User: What is the starting design, and how does it sit on its target?

Expert: It is an antibody Fv against a cutinase from Aspergillus. Nothing here has been made or tested; structures and binding effects alike are predictions.

Target: MGASGGPKMAELVQTALKQCPDTKVVLGGYSQGAMVVHNADKKLESGQVVGAVTFGDPFKAQKPSNIDQFKTFCASGDPVCLDGGNFMAHLSYGSNAKEAAQFLAQAAGF

Starting design: VH: QVQLVQSGAEVRKPGASVKVSCKASGDTSTIIIISWVRQAPGQGLEWMGGILLVKGTPNYAQAFQGRVTITANESTSTAYMELSSLRSEDTAIYYCARLEIELLGFLYWGAGTLVTVSS VL: DIQMTQSPSTLSASIGDRVTITCRASEGIYDLLAWYQQKPGKAPKLLIYKASNLQSGAPSRFSGSGSGTDFTLTISSLQPDDFATYYCQQFLKWRFTFGGGTKLEIK

This is the structural model for those sequences.
Amino acid sequence: MGASGGPKMAELVQTALKQCPDTKVVLGGYSQGAMVVHNADKKLESGQVVGAVTFGDPFKAQKPSNIDQFKTFCASGDPVCLDGGNFMAHLSYGSNAKEAAQFLAQAAGF
Amino acid sequence: QVQLVQSGAEVRKPGASVKVSCKASGDTSTIIIISWVRQAPGQGLEWMGGILLVKGTPNYAQAFQGRVTITANESTSTAYMELSSLRSEDTAIYYCARLEIELLGFLYWGAGTLVTVSS
Amino acid sequence: DIQMTQSPSTLSASIGDRVTITCRASEGIYDLLAWYQQKPGKAPKLLIYKASNLQSGAPSRFSGSGSGTDFTLTISSLQPDDFATYYCQQFLKWRFTFGGGTKLEIK
């Protein structure tokens, strides 16, 4: 999931929309995967992805310009998305799964 | 493959400073955490400090606070460690190591840089 | 900083022995502990991460256990290649402290 993962994710989104134009696409990313979401956004057109969530995201303050519905989760003490010192916080995002799923469902029109 | 390439051996007199570099090559990840670990002859491993490259925020071991400065150049994927007010006890091999955040362990290590402090 | 106390500091053992090395943290660190093997003149090599997960390429005779403050590294049947120094390290907090090391010597 290095620097090339973002363009690959964007390419997969665009392929899926060609094959199934009425599909609602959402994105999610944790830690390294959050960086992939931000990099994919740079290659997307507005409207291709209806919503995204990130967890433990070092770029949480940089709202994706092509994804209007964006939510980010950063636990208190997380050293990656905050200046915290507690790596257990970076491993804690399982508790946010329900809220994240609700947000994405709403973004996709459910 | 990820490789950590360190700068060459250094010789210094007491009271001087030394700066060692560590370049992370073959790595396209933006979440790179580099730590510096030293080992004096016949001694154990001593974690000195580390830095998250994308944020540039260093963290230092208490024993080195005030003498060590860790910086990074994100565009070149390079971390630097500068140790000031050198003493003969600072003679050691200085390693850089990359934290694998999904493992929480140092999987990739540099070959080490020998720093010799002698009068 | 979290203190990591490793014991014993030196251990003499014979090929085929079961060897146990311990590490104690000064406060609870969950399972956020790694074990390393180091041979003279070489950088440390990651053996175990998150207390009990064997790193890819490490021999299956190595295992790790423990959580909280008390951790063990076990070698089920000692081989010639296992004579080295072993270190534990905590990863709960940024200041990733090492244990003092255990030198494993041939008897």
């Amino acid at each position: 999931m290095g620097a090339s993962g973002g363009p690959k994710m964007a390419e997969l989104v665009q392929t899926a929309l060609k094959q199934c134009p009425d599909t609602k696409v959402v994105l999610g990313g944790y830690s390294q995967g959050a960086m992939v979401v931000h990099n994919a956004d740079k290659k997307l057109e507005s409207g291709q992805v209806v919503g995204a969530v990130t967890f433990g995201d070092p770029f949480k303050a940089q709202k994706p310009s092509n994804i209007d519905q964006f939510k980010t989760f950063c636990a208190s003490g997380d050293p990656v998305c905050l200046d915290g010192g507690n790596f257990m916080a970076h491993l804690s995002y399982g508790s946010n799964a329900k809220e994240a799923a609700q947000f994405l469902a709403q973004a996709a029109g459910f | 493959q990820v490789q950590l390439v360190q700068s060459g051996a250094e010789v210094r007199k007491p009271g001087a400073s030394v700066k060692v570099s560590c370049k992370a090559s073959g790595d396209t990840s933006t979440i790179i955490i580099i730590s510096w670990v030293r080992q004096a002859p016949g001694q154990g491993l001593e974690w000195m400090g580390g830095i998250l490259l994308v944020k540039g925020t260093p963290n230092y071991a208490q024993a080195f606070q005030g003498r060590v400065t860790i910086t990074a150049n994100e565009s070149t994927s390079t971390a630097y460690m500068e140790l000031s007010s050198l003493r003969s006890e600072d003679t050691a091999i200085y390693y850089c190591a990359r934290l694998e955040i999904e493992l929480l362990g140092f999987l990739y290590w540099g070959a080490g840089t020998l720093v010799t402090v002698s009068s | 900083d979290i203190q990591m106390t490793q014991s014993p500091s030196t251990l003499s053992a014979s090929i085929g022995d079961r060897v146990t090395i311990t590490c104690r943290a000064s406060e609870g660190i969950y399972d956020l502990l790694a074990w390393y093997q180091q041979k003279p003149g070489k950088a440390p090599k990651l053996l175990i991460y998150k207390a009990s997960n064997l790193q890819s390429g490490a021999p299956s005779r190595f295992s790790g256990s423990g959580s909280g403050t008390d951790f063990t590294l076990t070698i089920s049947s000692l081989q010639p290649d296992d004579f080295a120094t072993y270190y534990c390290q905590q990863f709960l907090k940024w200041r990733f402290t090492f244990g003092g090391g255990t030198k494993l010597e041939i008897k």

Numbering is sequential along each chain. Binder residues are labelled heavy or light; all others are the target's.

Target Phe87 lies among heavy Leu99, Ile101 and Leu104 and light Trp94 and Phe96. Light Tyr30 and Leu32 cover neighbouring Met88. Heavy CDR-H1 meets the helix bearing Gln32 and Met35, while heavy Lys55 in CDR-H2 forms a salt bridge with Asp83. Each round modifies the parent, the best design so far.

User: If heavy Ile31→Phe + light Phe96→Leu were made, would binding suffer?

Expert: No, predicted binding holds about steady, and the parent stays. The ring at heavy 31 trades target Ser31 for Val80, while the smaller light Leu96 only grazes Phe87. Gains and losses may cancel.

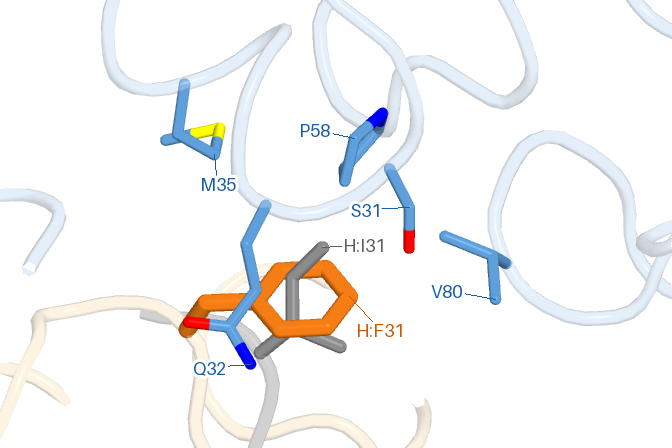
Heavy Ile31→Phe, old side chain gray and new orange, with target Ser31, Gln32, Met35, Pro58 and Val80 in blue. Dashes in these pictures mark polar contacts in a single prediction; the description keeps to bonds found in a majority of the models.

User: Is heavy Ser29→Gly + heavy Lys55→Gly likely to be harmful?

Expert: No, likely neutral, so neither is kept. The glycines give up hydrogen bonds to Gln32 and the Leu82 backbone, along with the Asp83 salt bridge. New packing, including heavy Leu52 against Leu82, may compensate.

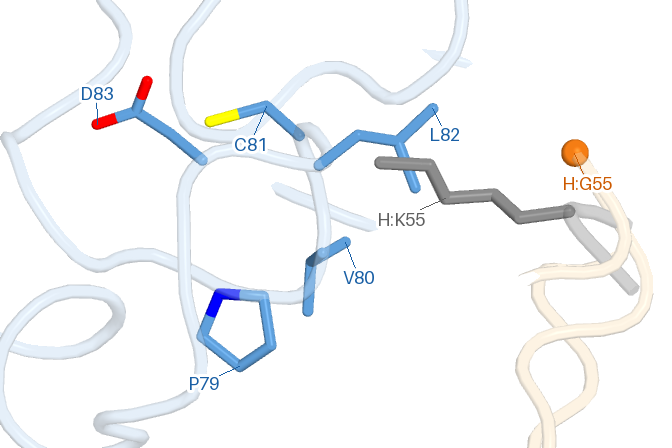
Heavy Lys55→Gly near target Leu82 and Asp83.

User: Would heavy Lys55→His + light Leu32→Lys + light Trp94→Met hurt how the binder sticks?

Expert: Yes, it's predicted to hurt, and the parent stands. No reliable pose emerges. Plausibly, a charge suits Met88 and Leu91 less than light Leu32 does, and methionine cannot replace a ring against Phe87.

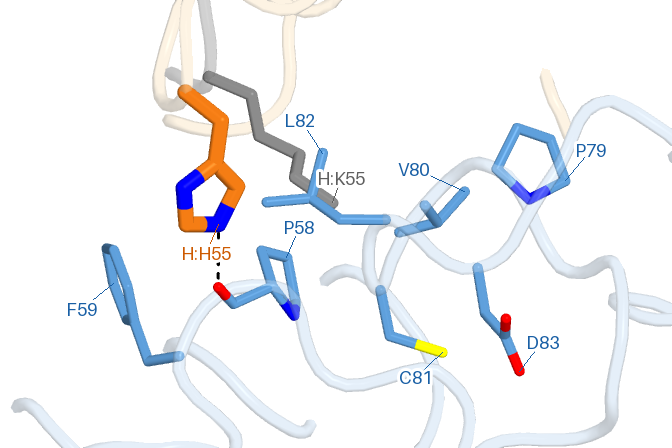
Heavy Lys55→His near target Val80, Leu82 and Asp83.

User: What happens with heavy Lys55→Leu + light Leu32→Asp + light Trp94→Lys?

Expert: Predicted binding gets much weaker, so the set is dropped. The placement is too uncertain to read contacts, but two hydrophobic residues facing the Phe87 to Leu91 patch become charged, and Asp83 loses its positive partner.

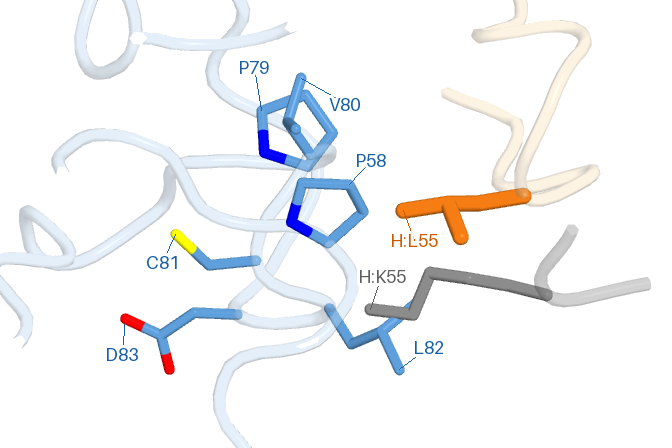
Heavy Lys55→Leu beside target Leu82 and Asp83.

User: Consider heavy Thr30→Ala + light Leu92→Asp + light Trp94→Asp. Does it raise, lower or preserve binding?

Expert: It lowers predicted binding and is discarded. The original residues make backbone hydrogen bonds with Gln32, Phe87 and Gly85, respectively. Without a dependable new pose, I can only suspect that carboxylates are costly beside Phe87.

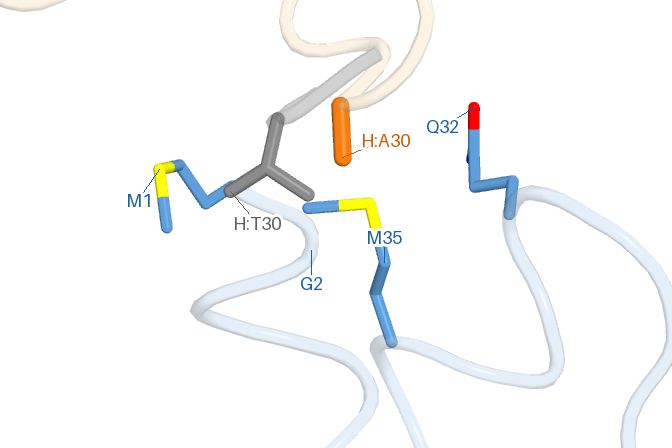
Heavy Thr30→Ala near target Gln32 and Met35.

User: With heavy Ser29→Gly + light Phe91→Ala + light Leu92→Asn, would the binder lose grip?

Expert: No, its predicted grip tightens, and this becomes the parent. In CDR-L3, light Asn92 keeps the backbone hydrogen bond with Phe87, and light 91 only brushes that residue before and after. Heavy Val54 gains packing on target Pro58, but CDR-H1 loses contacts with Ala3, Gln32 and Met35. The contacts don't clearly explain the gain.

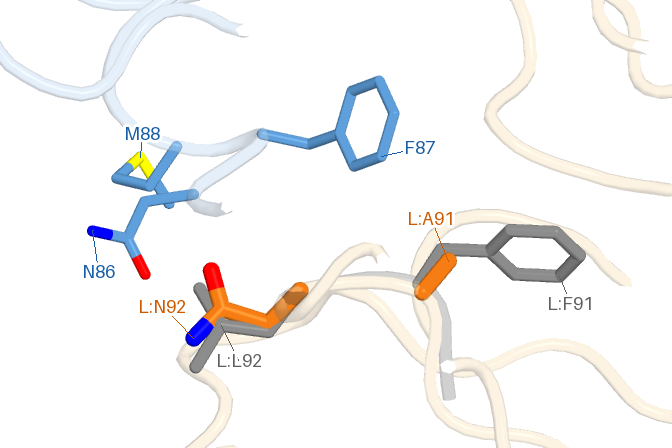
Light Leu92→Asn and light Phe91→Ala beside target Asn86, Phe87 and Met88.

User: If heavy Gly29→Pro + light Tyr30→Arg + light Phe96→Met were made, would binding suffer?

Expert: Yes, modelled binding suffers, so the parent remains. Light Arg30 still meets Met88 and light Met96 meets Phe87, but light Asn92 loses its backbone bond, heavy Ile101 leaves Phe87 and light Leu32 leaves Leu91. Replacing both rings with flexible chains may loosen this patch.

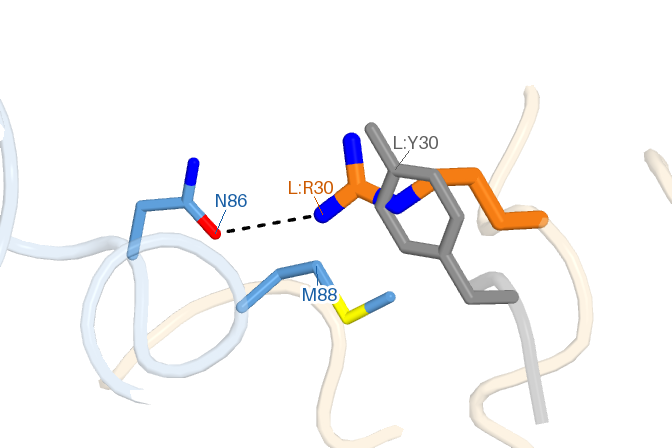
Light Tyr30→Arg near target Asn86 and Met88.

User: Is heavy Lys55→Arg + light Lys93→Arg likely to be harmful?

Expert: No, likely beneficial, and both are carried forward. Heavy Arg55 keeps the Asp83 salt bridge, hydrogen-bonds to the backbone of Cys81 instead of Leu82, and lies against Val80 and Leu82. Light 93 loosens its contact with Asn86. Arginine's broad, charged tip on that target loop is the likelier cause, though it isn't isolated.

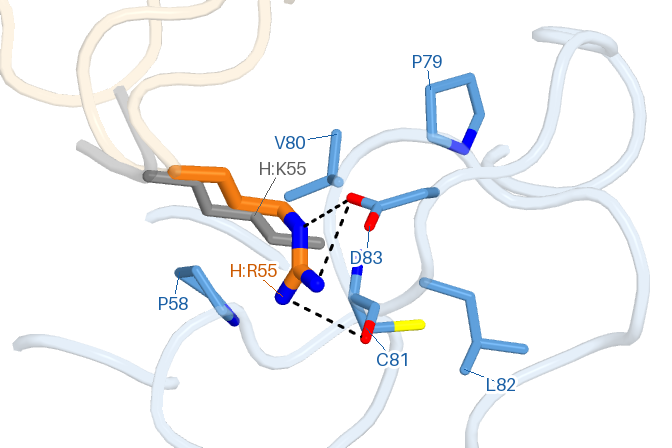
Heavy Lys55→Arg with target Val80, Cys81, Leu82 and Asp83.

User: Would heavy Thr30→Arg + heavy Pro58→Ala + heavy Leu99→Met hurt how it sticks?

Expert: No, it should help, and this is the new parent. Heavy Arg30 rests against Gln32, which the threonine only skims, and Gln32 gains hydrogen bonds from heavy Glu102 and the heavy Ile31 backbone. Heavy 58 and 99 have no steady target contact on either side of this change, so any contribution from them is probably indirect.

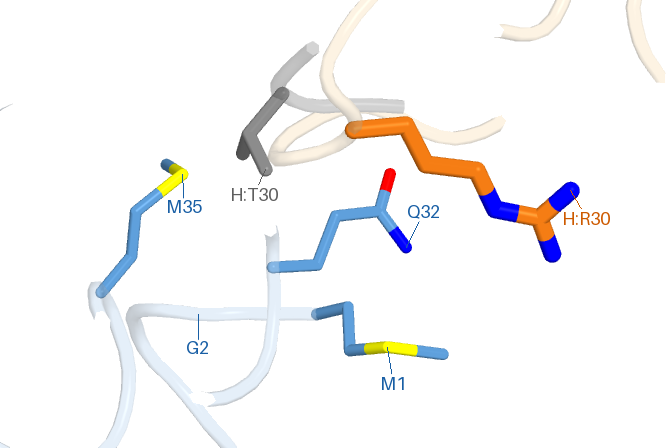
Heavy Thr30→Arg near target Gln32 and Met35.

User: What happens with heavy Leu103→Glu + light Trp94→Phe + light Arg95→Gln?

Expert: Predicted binding is roughly unchanged, and the parent stays. Light Phe94 loses Pro79 but retains the Gly85 backbone bond and packing on Phe87, so a smaller ring seems sufficient. The other two positions make no lasting target contact.

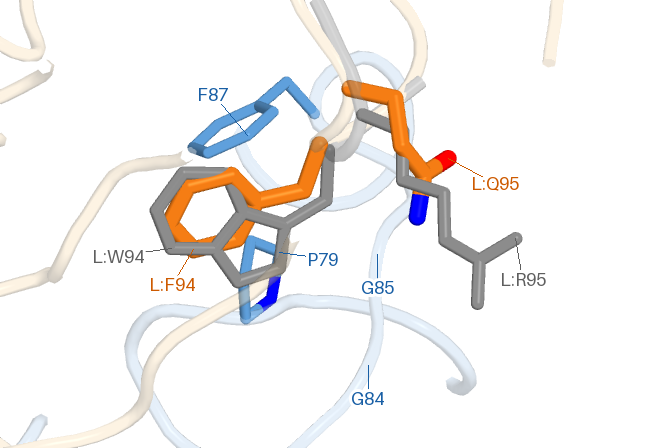
Light Trp94→Phe and light Arg95→Gln near target Pro79, Gly85 and Phe87.

User: Consider heavy Arg55→Val + heavy Leu104→Ile + light Tyr30→Ala. Does it raise, lower or preserve binding?

Expert: It sharply lowers predicted binding and is not kept. Heavy Val55 touches target Pro58 in place of all the arginine's contacts, heavy Ile104 comes off Phe87, and light Ala30 offers Met88 less surface. Glycine at heavy 55 is tolerated earlier, so the lost salt bridge may be only part of the cause.

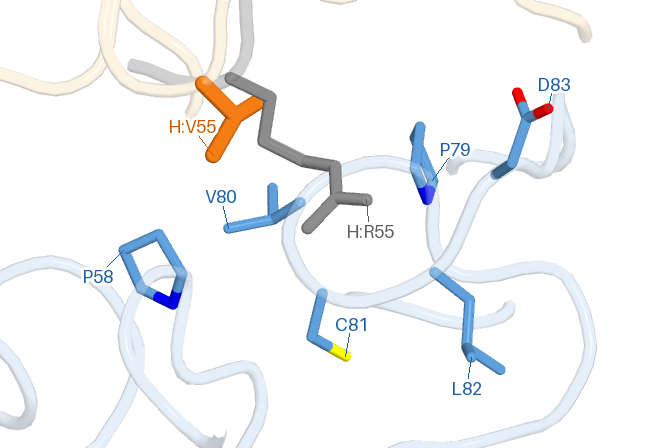
Heavy Arg55→Val near target Pro58, Val80 and Asp83.

User: With heavy Leu52→Phe + heavy Leu104→Ile + light Asn92→Lys, would it lose grip?

Expert: Yes, its predicted grip loosens greatly, and the parent stands. Heavy Phe52 packs against Pro79 and Val80, perhaps crowding heavy Arg55, which loses Val80 and Cys81. Light Lys92 lacks the hydrogen bond that the parent's asparagine makes to the Met88 backbone. Heavy Ile104 reaches both Phe87 and Leu91 here, so added packing is no guarantee of a better design.

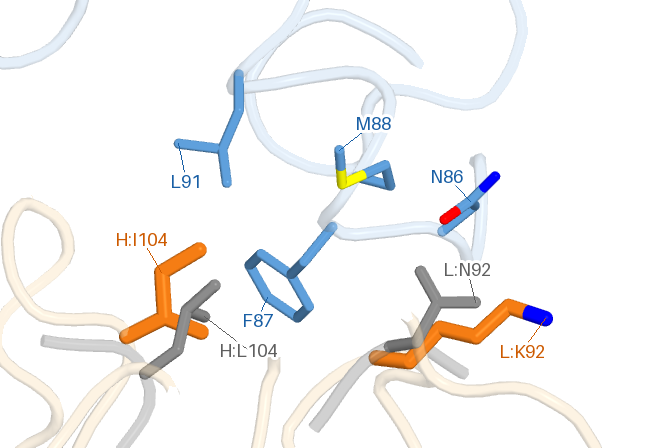
Light Asn92→Lys and heavy Leu104→Ile beside target Phe87, Met88 and Leu91.

User: If just light Trp94→Phe + light Arg95→Gln were made, would binding suffer?

Expert: No, it is expected to hold steady, and the parent remains. The ring again keeps Gly85 and Phe87 while releasing Pro79. The outcome matches the version with heavy Leu103→Glu, suggesting that substitution matters little.

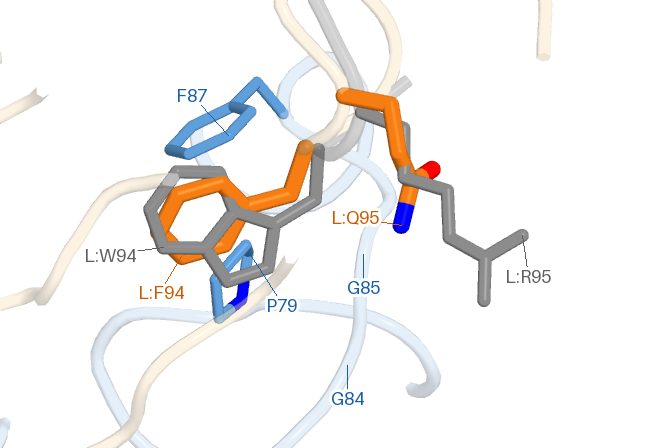
Light Trp94→Phe and light Arg95→Gln with target Pro79, Gly85 and Phe87.

User: Is light Gln55→Glu + light Trp94→Phe likely to be harmful?

Expert: No, likely neutral, so neither is adopted. Light 55, in CDR-L2, stays clear of the target, and light Phe94 behaves as before. Light Asn92 loses its Met88 bond, as in the other Phe94 variants, so that bond seems dispensable.

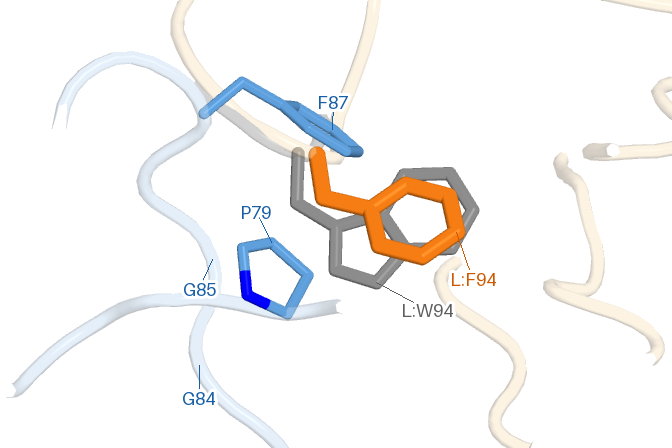
Light Trp94→Phe beside target Pro79, Gly85 and Phe87.

User: Would heavy Ile31→Trp + heavy Arg55→Tyr + heavy Leu104→Phe hurt how it sticks?

Expert: Yes, it's predicted to hurt badly, and the set is dropped. No trustworthy pose results. Bulky rings may overfill the spaces beside Gln32 and Phe87, and tyrosine cannot form the Asp83 salt bridge.

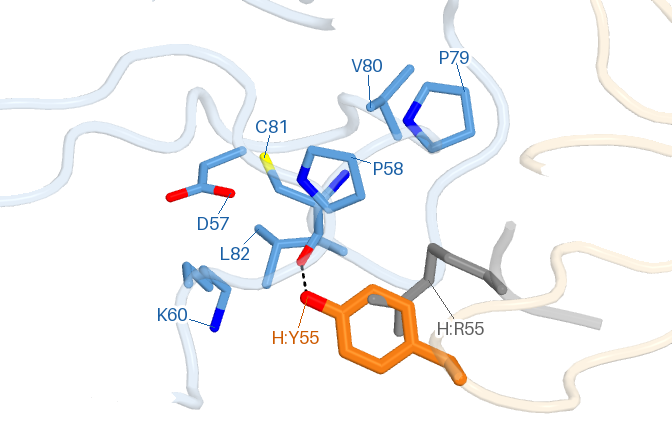
Heavy Arg55→Tyr near target Pro58, Val80 and Leu82.

User: What happens with heavy Val54→Gln + heavy Arg55→Lys + light Leu32→Asp?

Expert: Predicted binding gets much weaker, and the parent stays. The pose is unresolved. Earlier parents carry heavy Lys55, so suspicion falls more on polar groups replacing heavy Val54, against Met35, Pro58 and Phe59, and light Leu32, against Met88 and Leu91.

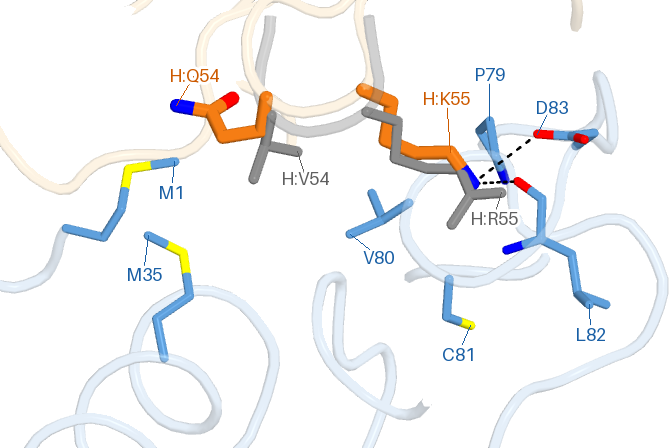
Heavy Arg55→Lys and heavy Val54→Gln near target Met35, Val80 and Asp83.

User: Consider heavy Thr28→Ser + heavy Ile33→Phe + light Phe96→Trp. Does it raise, lower or preserve binding?

Expert: It lowers predicted binding and is set aside. Heavy 28 grazes Met1 either way. Both enlarged side chains still meet Phe87, and heavy Phe33 adds Val80, but heavy Arg55 loses Val80 and light Asn92 its Met88 bond. Crowding is a possible explanation.

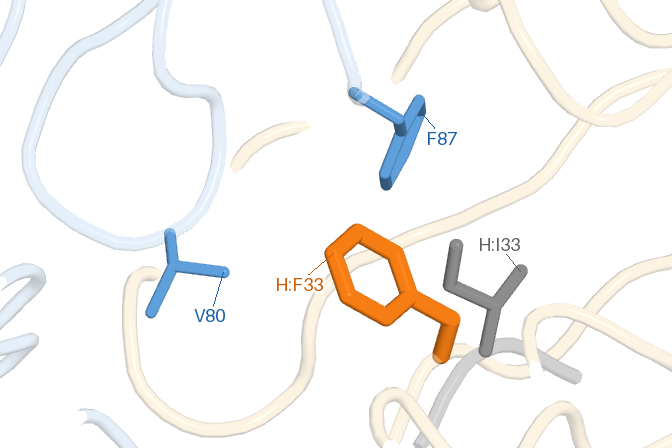
Heavy Ile33→Phe with target Val80 and Phe87.

User: Which design is best overall, and what does this target want?

Expert: The best carries heavy Ser29→Gly + Thr30→Arg + Lys55→Arg + Pro58→Ala + Leu99→Met and light Phe91→Ala + Leu92→Asn + Lys93→Arg. Its predicted binding is far better than the start's, with moderate confidence in the interface.

Final design: VH: QVQLVQSGAEVRKPGASVKVSCKASGDTGRIIIISWVRQAPGQGLEWMGGILLVRGTANYAQAFQGRVTITANESTSTAYMELSSLRSEDTAIYYCARMEIELLGFLYWGAGTLVTVSS VL: DIQMTQSPSTLSASIGDRVTITCRASEGIYDLLAWYQQKPGKAPKLLIYKASNLQSGAPSRFSGSGSGTDFTLTISSLQPDDFATYYCQQANRWRFTFGGGTKLEIK

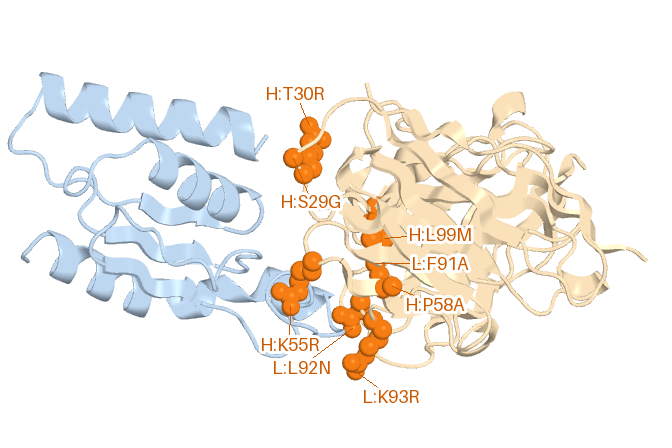
The final complex, target pale blue and binder pale orange, with side chains that differ from the start as orange spheres.

Because substitutions come in groups, individual preferences are inferences. The predictions favor a hydrophobic pocket for target Phe87, built from heavy Ile33, Ile101 and Leu104 and light Phe96, with tryptophan or phenylalanine at light 94. Light Tyr30 and Leu32 cover Met88, the leucine also reaching Leu91, and neutral, polar light Asn92 hydrogen-bonds to the backbone there.

Elsewhere they favor arginine at heavy 55 for the Val80 to Asp83 loop, compact hydrophobic side chains at heavy 31 and 54 against Met35 and Pro58, and heavy Arg30 and Glu102 around Gln32.

They disfavor sets that put a charge at light 32, 92 or 94, remove the ring at light 30 or 94, replace heavy Leu104, or add bulky rings around Phe87 and Val80.